Interviewer: The target is a bacterial DUF4262 domain-containing protein: MADRQTHRDETVAEHIQRYGWHCLHVQPEHPDQVPFSYTIGFNQCHQAPEVMVFNMPRDRAHALLSACAAMLAEGHRIQPGIRNGDVLSGGYDVIFKRVDPRFHREYLGMALRHAPETPLDAVVMFLPDADHRYPWEDGYAYVDVSEALGIVQQRSQGQPL

The starting design is a 65-residue minibinder: NGYAITTQIYVPVYAKDKDGKEIEVEVDAEFIETVDENGNTRTEMNLYSDDEEAIEKARKILESQ

In silico complex, binder last:
């Protein structure tokens, strides 16, 4: 049992060293939950938060997170709460919001185990719909990410994080 | 460039507790896919649980698919 956990953690570290990051895709345990994916290694390799994305098929999530890796490798930075045009094409911007640290253990266990002595920083990447609306805006018409909205930090009324 | 992806799923199986009562145990299954710089693909399946009987049952379910 403990030997399997050690192997698991050593494999992730090897992938980060070789490829610059590791992608984890988590299938939902229950039918009322959504899948999510996150990066491990962005803090180490780019001094940037780990990035989560919710309710995307595995290959789409990986492509989105790979685009974030490329953006960081080009020297662009993640600024929570600010529109970012460096991930998507076609004039669409993503918005990153910081994960509340009280949810790190529930959602980001493999990232926590990778660097247990270093404070973890993580964000959720939110995608706009076709009309450039975001999940917290009325009329949003894309994937359901209510679960992600429940784990991100909130600012004073009317201010994004 | 190459990359690595872990897909994590939970496999429910039935196992017996210390009193012989059937209980549902969740096995954590990981499928690790790596693709090197030349496009060569490797896959690995790892199963995690405190209950070795549950691991074996989950393996049989996953390998039958």
């Amino acid at each position: 049992m403990a030997d399997r956990q050690t192997h698991r953690d050593e494999t992730v570290a090897e992938h980060i060293q070789r490829y610059g990051w590791h992608c984890l895709h988590v299938q939902p345990e229950h039918p009322d939950q959504v899948p999510f994916s996150y990066t491990i290694g962005f803090n180490q390799c780019h001094q940037a938060p780990e990035v989560m994305v919710f309710n995307m098929p595995r290959d789409r999530a990986h492509a989105l997170l790979s685009a974030c890796a490329a953006m960081l490798a080009e020297g662009h930075r993640i600024q929570p709460g600010i529109r970012n045009g460096d991930v998507l094409s076609g004039g669409y911007d993503v918005i990153f919001k910081r994960v509340d640290p009280r949810f790190h253990r529930e959602y980001l266990g493999m990232a926590l185990r990778h660097a247990p002595e270093t404070p973890l920083d993580a964000v959720v990447m939110f995608l706009p719909d076709a009309d450039h609306r975001y999940p917290w805006e009325d009329g949003y018409a894309y994937v359901d990410v209510s679960e992600a909205l429940g784990i991100v930090q909130q600012r004073s009324q009317g201010q994004p994080l | 460039n190459g990359y690595a992806i872990t897909t994590q799923i939970y496999v429910p199986v039935y196992a017996k507790d210390k009193d012989g009562k059937e209980i549902e145990v969740e096995v954590d299954a990981e499928f690790i896919e790596t693709v090197d710089e030349n496009g060569n693909t490797r896959t690995e399946m790892n199963l995690y649980s405190d209950d070795e009987e549950a691991i074996e049952k989950a393996r049989k379910i996953l390998e039958s698919q």

How does it sit?

Designer: All the complexes here are modelled, so structures and binding outcomes alike are predictions rather than measurements. The binder's first strand pairs with a target strand through backbone hydrogen bonds to Cys23, His25 and Gln27. On the binder's second strand, Asp28 and Glu30 form salt bridges with target Arg8, and Glu33 with target Arg58.

Interviewer: What happens with the binder substitutions Tyr3His, Thr6Gln and Glu44Thr?

Designer: Predicted affinity increases. Gln6 keeps threonine's hydrogen bond to target His22, and its longer side chain adds packing against His22, Leu24 and Met110. His3 meets target His62 as tyrosine did, while third-strand Thr44 makes no lasting contact. Binder Ala4 loses its backbone bond to target Cys23. Gln6 plausibly helps, but its effect isn't isolated. This mutant becomes the reference, the design that substitutions build on and are compared with.

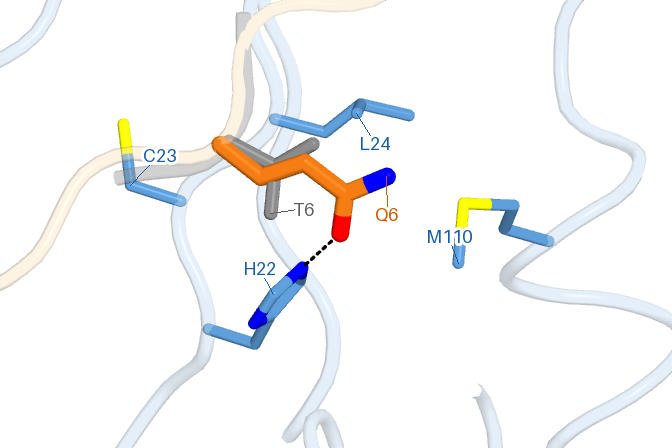
Thr6Gln beside target His22, Leu24 and Met110, with the old side chain gray, the new one orange and target residues blue. Throughout, dashed lines are the polar contacts of just the one model drawn; the text goes by what most predictions agree on, which may be fewer bonds.

Interviewer: And Gly2Met with Thr7Asp?

Designer: They are predicted to be very damaging. Thr7 only brushes target His25, Gln27 and Arg58, and Gly2 grazes target Tyr19. The mutant has no reliable placement, so contacts cannot explain the loss.

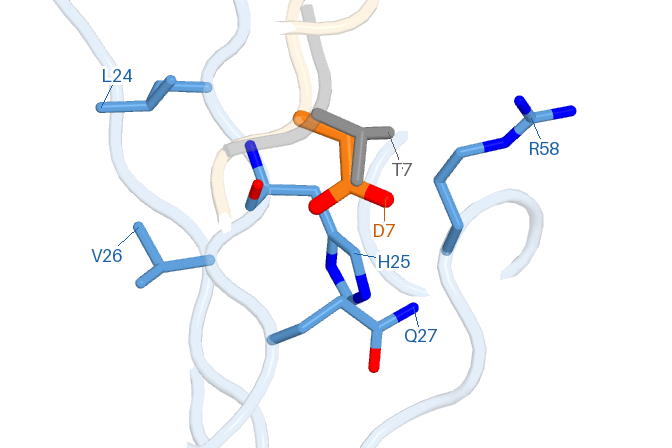
Thr7Asp overlaid on the reference pose, near target His25, Gln27 and Arg58.

Interviewer: What about Asp28Tyr, Glu33Leu and Ile55Met?

Designer: The modelled interaction gets much weaker, with no dependable pose. Removing the acids that pair with target Arg8 and Arg58 is a likely cause, though the helix substitution near target Arg4 may contribute.

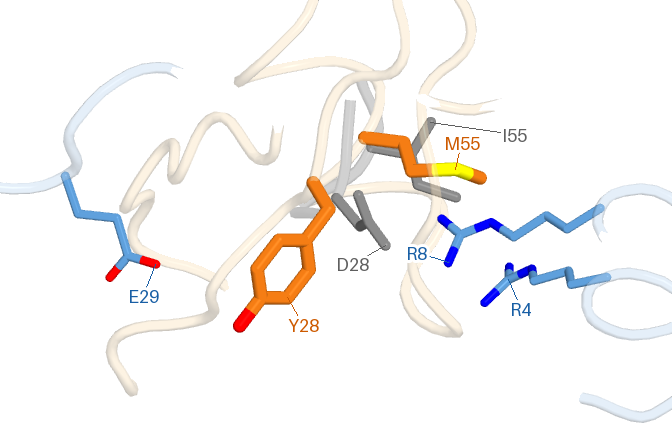
Asp28Tyr and Ile55Met overlaid on the reference pose, with target Arg4 and Arg8.

Interviewer: How do Ile9Arg and Ser49Gly fare?

Designer: They are predicted to improve binding. Arg9 retains isoleucine's packing against target Gln27 and adds a salt bridge to target Glu29, which also no longer sits close to binder Glu26. In a loop, Gly49 gives up a backbone hydrogen bond to target Arg4. Better charge matching probably outweighs that loss, and this mutant becomes the reference.

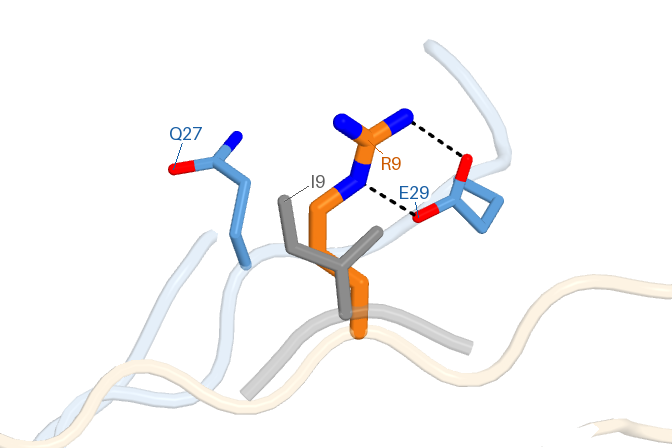
Ile9Arg with target Gln27 and Glu29.

Interviewer: What do Thr7Val and Arg9Lys do?

Designer: Predicted affinity decreases sharply. Val7 gains packing against target His25 and Arg58, but Lys9 loses the bridge to target Glu29. Positive charge alone may not suffice without arginine's reach and broad guanidinium group.

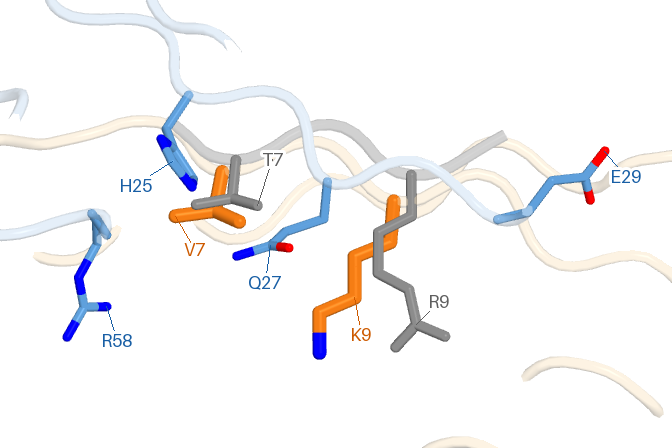
Thr7Val and Arg9Lys with target His25, Gln27, Glu29 and Arg58.

Interviewer: And Ile5Tyr with Thr7Glu?

Designer: The modelled interface deteriorates badly, leaving the pose uncertain. Ile5 nestles against target Cys23, Arg58 and His62, where tyrosine may be too bulky, though the new charge at position 7 could also be responsible.

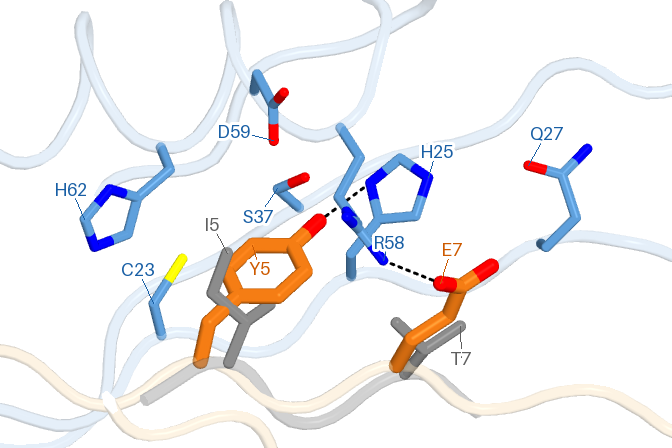
Ile5Tyr and Thr7Glu with target Cys23, His25, Arg58 and His62.

Interviewer: What comes of Arg9His, Glu30Trp and Glu33Asp?

Designer: They are predicted to impair binding severely. Trp30 lies against target Arg8, Leu24 and Met110, and Asp33 still pairs with target Arg58. However, the bridges from positions 9 and 30 both disappear, and the added packing apparently cannot compensate.

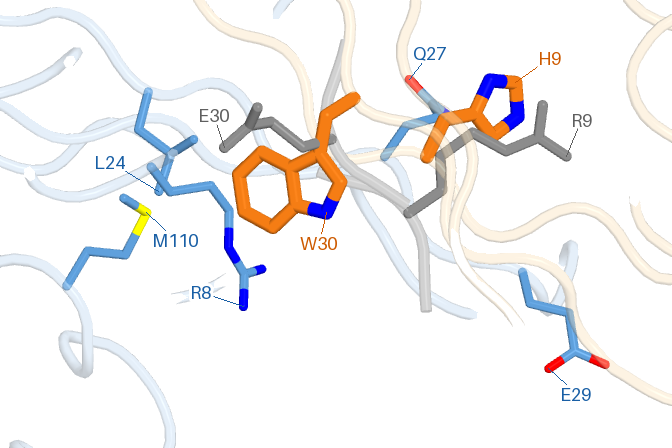
Glu30Trp and Arg9His with target Arg8, Leu24, Gln27 and Glu29.

Interviewer: How about Gln6Ala, Asp28Glu and Glu33Leu?

Designer: Predicted affinity decreases greatly, and no clear binding mode emerges. Alanine cannot supply glutamine's side-chain bond to target His22, nor leucine a bridge to target Arg58. Either could matter, as could lengthening the acid facing target Arg8.

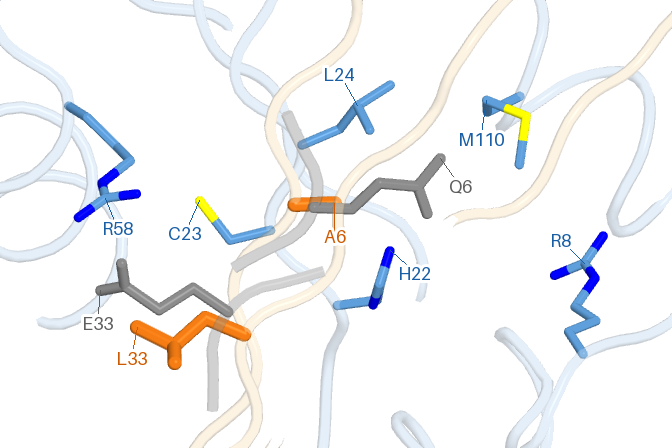
Gln6Ala and Glu33Leu with target His22, Leu24 and Arg58.

Interviewer: And Gln6Val, Thr7Trp and Gln8Glu?

Designer: This mutant's modelled interaction is far weaker, and its position is unresolved. All three lie in the stretch that pairs with the target strand, so changing their shape and charge together may disturb that pairing.

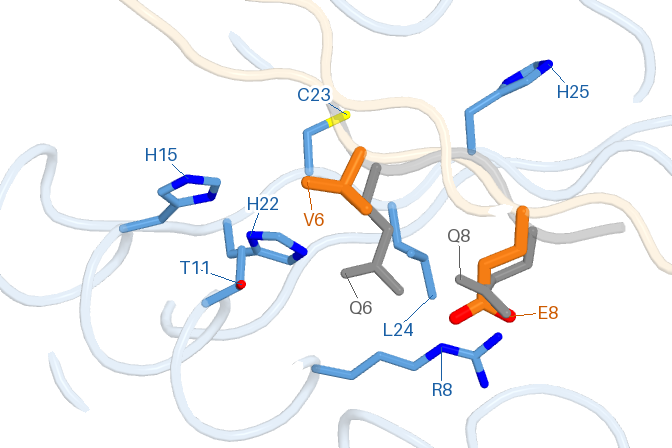
Gln6Val and Gln8Glu with target His22, Cys23, Leu24 and His25.

Interviewer: What follows from Gly2Trp, His3Gln and Thr7Gln?

Designer: The combination is predicted to be highly damaging. It removes the ring resting against target His62 and enlarges two residues that made only light contact. Without a trustworthy pose, the cause stays open.

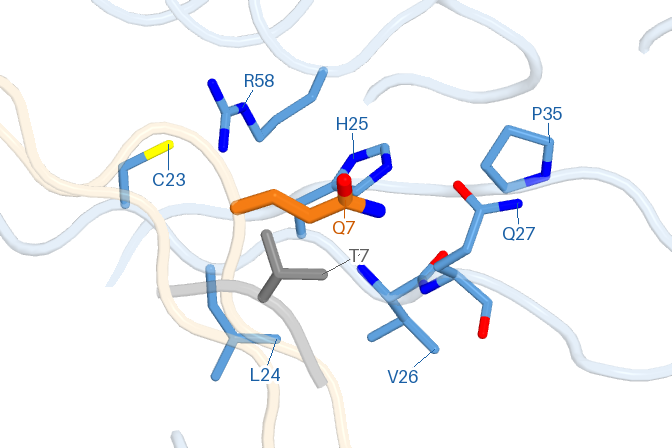
Thr7Gln overlaid on the reference pose, near target His25, Gln27 and Arg58.

Interviewer: What about Ala4Thr with Arg9Phe?

Designer: The modelled interface deteriorates markedly. Thr4 keeps alanine's contact with target His15 but loses Tyr19. Phe9 still meets target Gln27 but cannot form a salt bridge with Glu29, again suggesting that this charge pair matters.

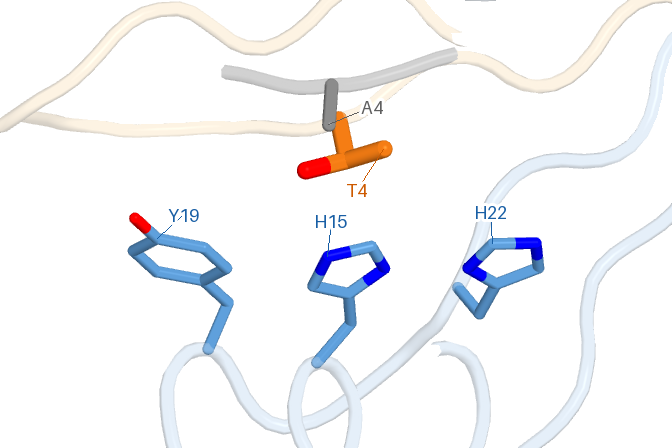
Ala4Thr with target His15, Tyr19 and His22.

Interviewer: And His3Arg, Gln6Pro and Glu37Ser?

Designer: Binding is predicted to be greatly impaired, with no settled arrangement. Proline lacks the backbone amide hydrogen used in strand pairing, making it a plausible culprit where Gln6 bonds to target Cys23 and His25. The binder's loop residue Glu37 has no stable contact to lose.

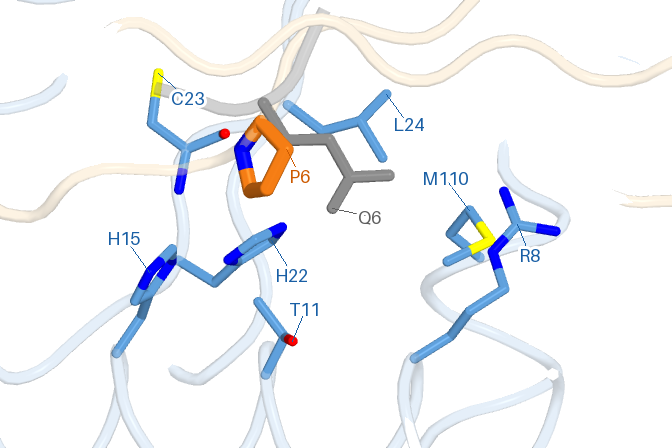
Gln6Pro overlaid on the reference pose, near target His22, Cys23 and Leu24.

Interviewer: How do Gly2Asn, Gln8Met and Glu33Ser fare?

Designer: Predicted affinity decreases. Asn2 gains contacts with target Tyr19, Trp21 and His62, and Met8 preserves glutamine's strand pairing. But Ser33 offers target Arg58 a hydrogen bond in place of a salt bridge, binder Glu30 loses its bridge to target Arg8, and binder His3 leaves target His62. Those losses seem to outweigh the gains.

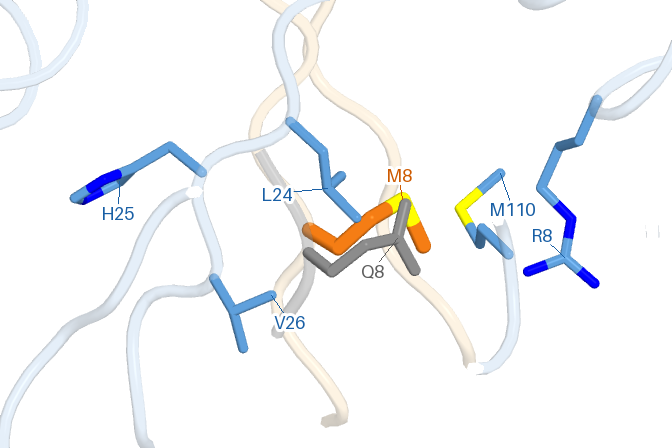
Gln8Met with target Leu24, His25 and Val26.

Interviewer: What happens with Gln6Leu and Asp28Glu?

Designer: The modelled interaction gets much weaker. Leu6 keeps the backbone pairing and touches target Arg8 and Leu24, but loses the hydrogen bond to His22. Glu28 only skims target Arg8, despite keeping its charge. Precise polar geometry appears important at one or both sites.

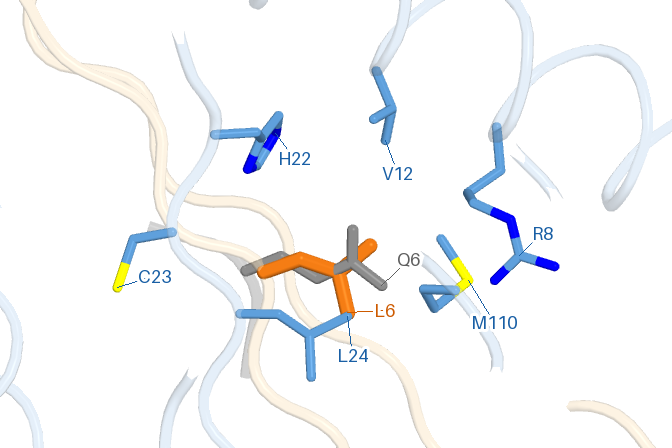
Gln6Leu with target Arg8, His22 and Leu24.

Interviewer: And His3Tyr with Thr7His?

Designer: The pair is predicted to be very damaging. The binder adopts another pose, with Tyr3 against target Cys23 and His25 instead of His62, and His7 scarcely reaching target Gln27. Since tyrosine fitted the starting pose, His7 is the likelier cause.

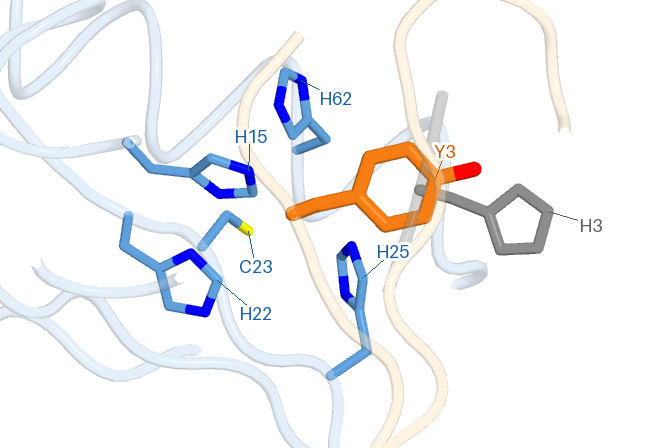
His3Tyr with target Cys23, His25 and His62, the old binder overlaid on the new pose.

Interviewer: What about Gln6Arg, Arg9Lys and Ile32Ala?

Designer: Predicted affinity decreases steeply, and the complex is poorly defined. Altering the partners of target His22 and Glu29 probably matters more than trimming Ile32, which only grazes target Thr11 and His15.

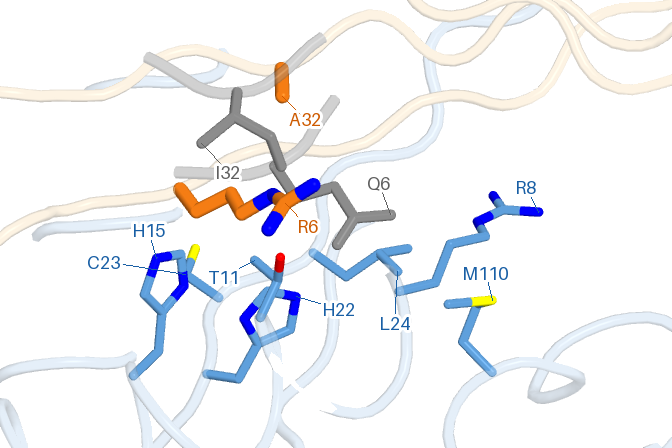
Gln6Arg and Ile32Ala overlaid on the reference pose, with target Thr11, His15 and His22.

Interviewer: And Glu33Gln, Tyr48Ser and Glu52Tyr?

Designer: These are predicted to impair binding heavily, leaving no credible pose. Likely costs are the charge facing target Arg58 and the third-strand ring lying against target Arg4 and Arg8. Binder Glu52 has no persistent contact in the reference.

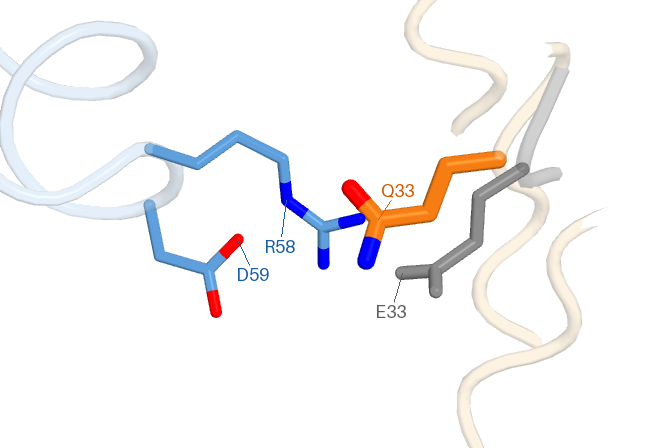
Glu33Gln overlaid on the reference pose, near target Arg58 and Asp59.

Interviewer: What do Ala4Val, Glu30Met and Glu33Met do?

Designer: The modelled interface deteriorates severely, and the binder cannot be placed reliably. Methionines cannot replace the salt bridges to target Arg8 and Arg58, and valine may fit poorly beside target His15 and Tyr19.

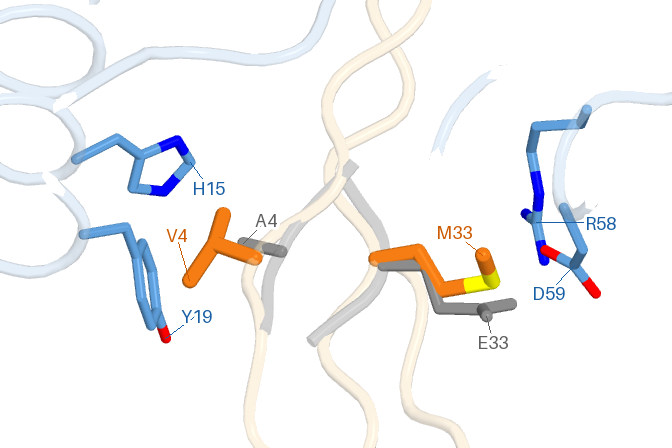
Ala4Val and Glu33Met with target His15, Tyr19 and Arg58.

Interviewer: Which design is best overall?

Designer: The reference carrying Tyr3His, Thr6Gln, Ile9Arg, Glu44Thr and Ser49Gly. Its interface is confidently modelled, and its predicted binding is far better than the starting design's.

Its sequence is: NGHAIQTQRYVPVYAKDKDGKEIEVEVDAEFIETVDENGNTRTTMNLYGDDEEAIEKARKILESQ

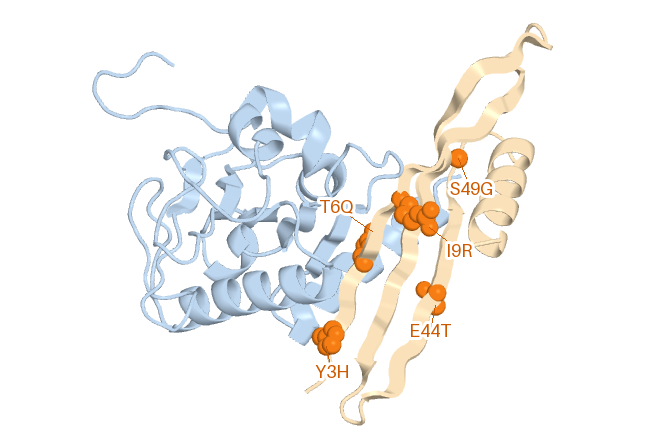
The final complex, with the target pale blue, the binder pale orange and side chains that differ from the start as orange spheres.

Interviewer: So what does this target want from a binder?

Designer: The predictions favor a strand paired with target Cys23 through Gln27, carrying glutamine at position 6 to bond with target His22 and arginine at 9 to reach target Glu29. They favor small Ala4 against target His15 and Tyr19, aliphatic Ile5 beside target Cys23, and threonine at 7. Around that strand, Asp28 and Glu30 pair with target Arg8 and Glu33 with target Arg58, while aromatic Tyr48 covers target Arg4 and Arg8.

They argue against proline or extra bulk in the middle of the pairing strand, and against trading salt bridges for hydrophobic contact. Because every mutant combines substitutions, each single-position preference remains an inference.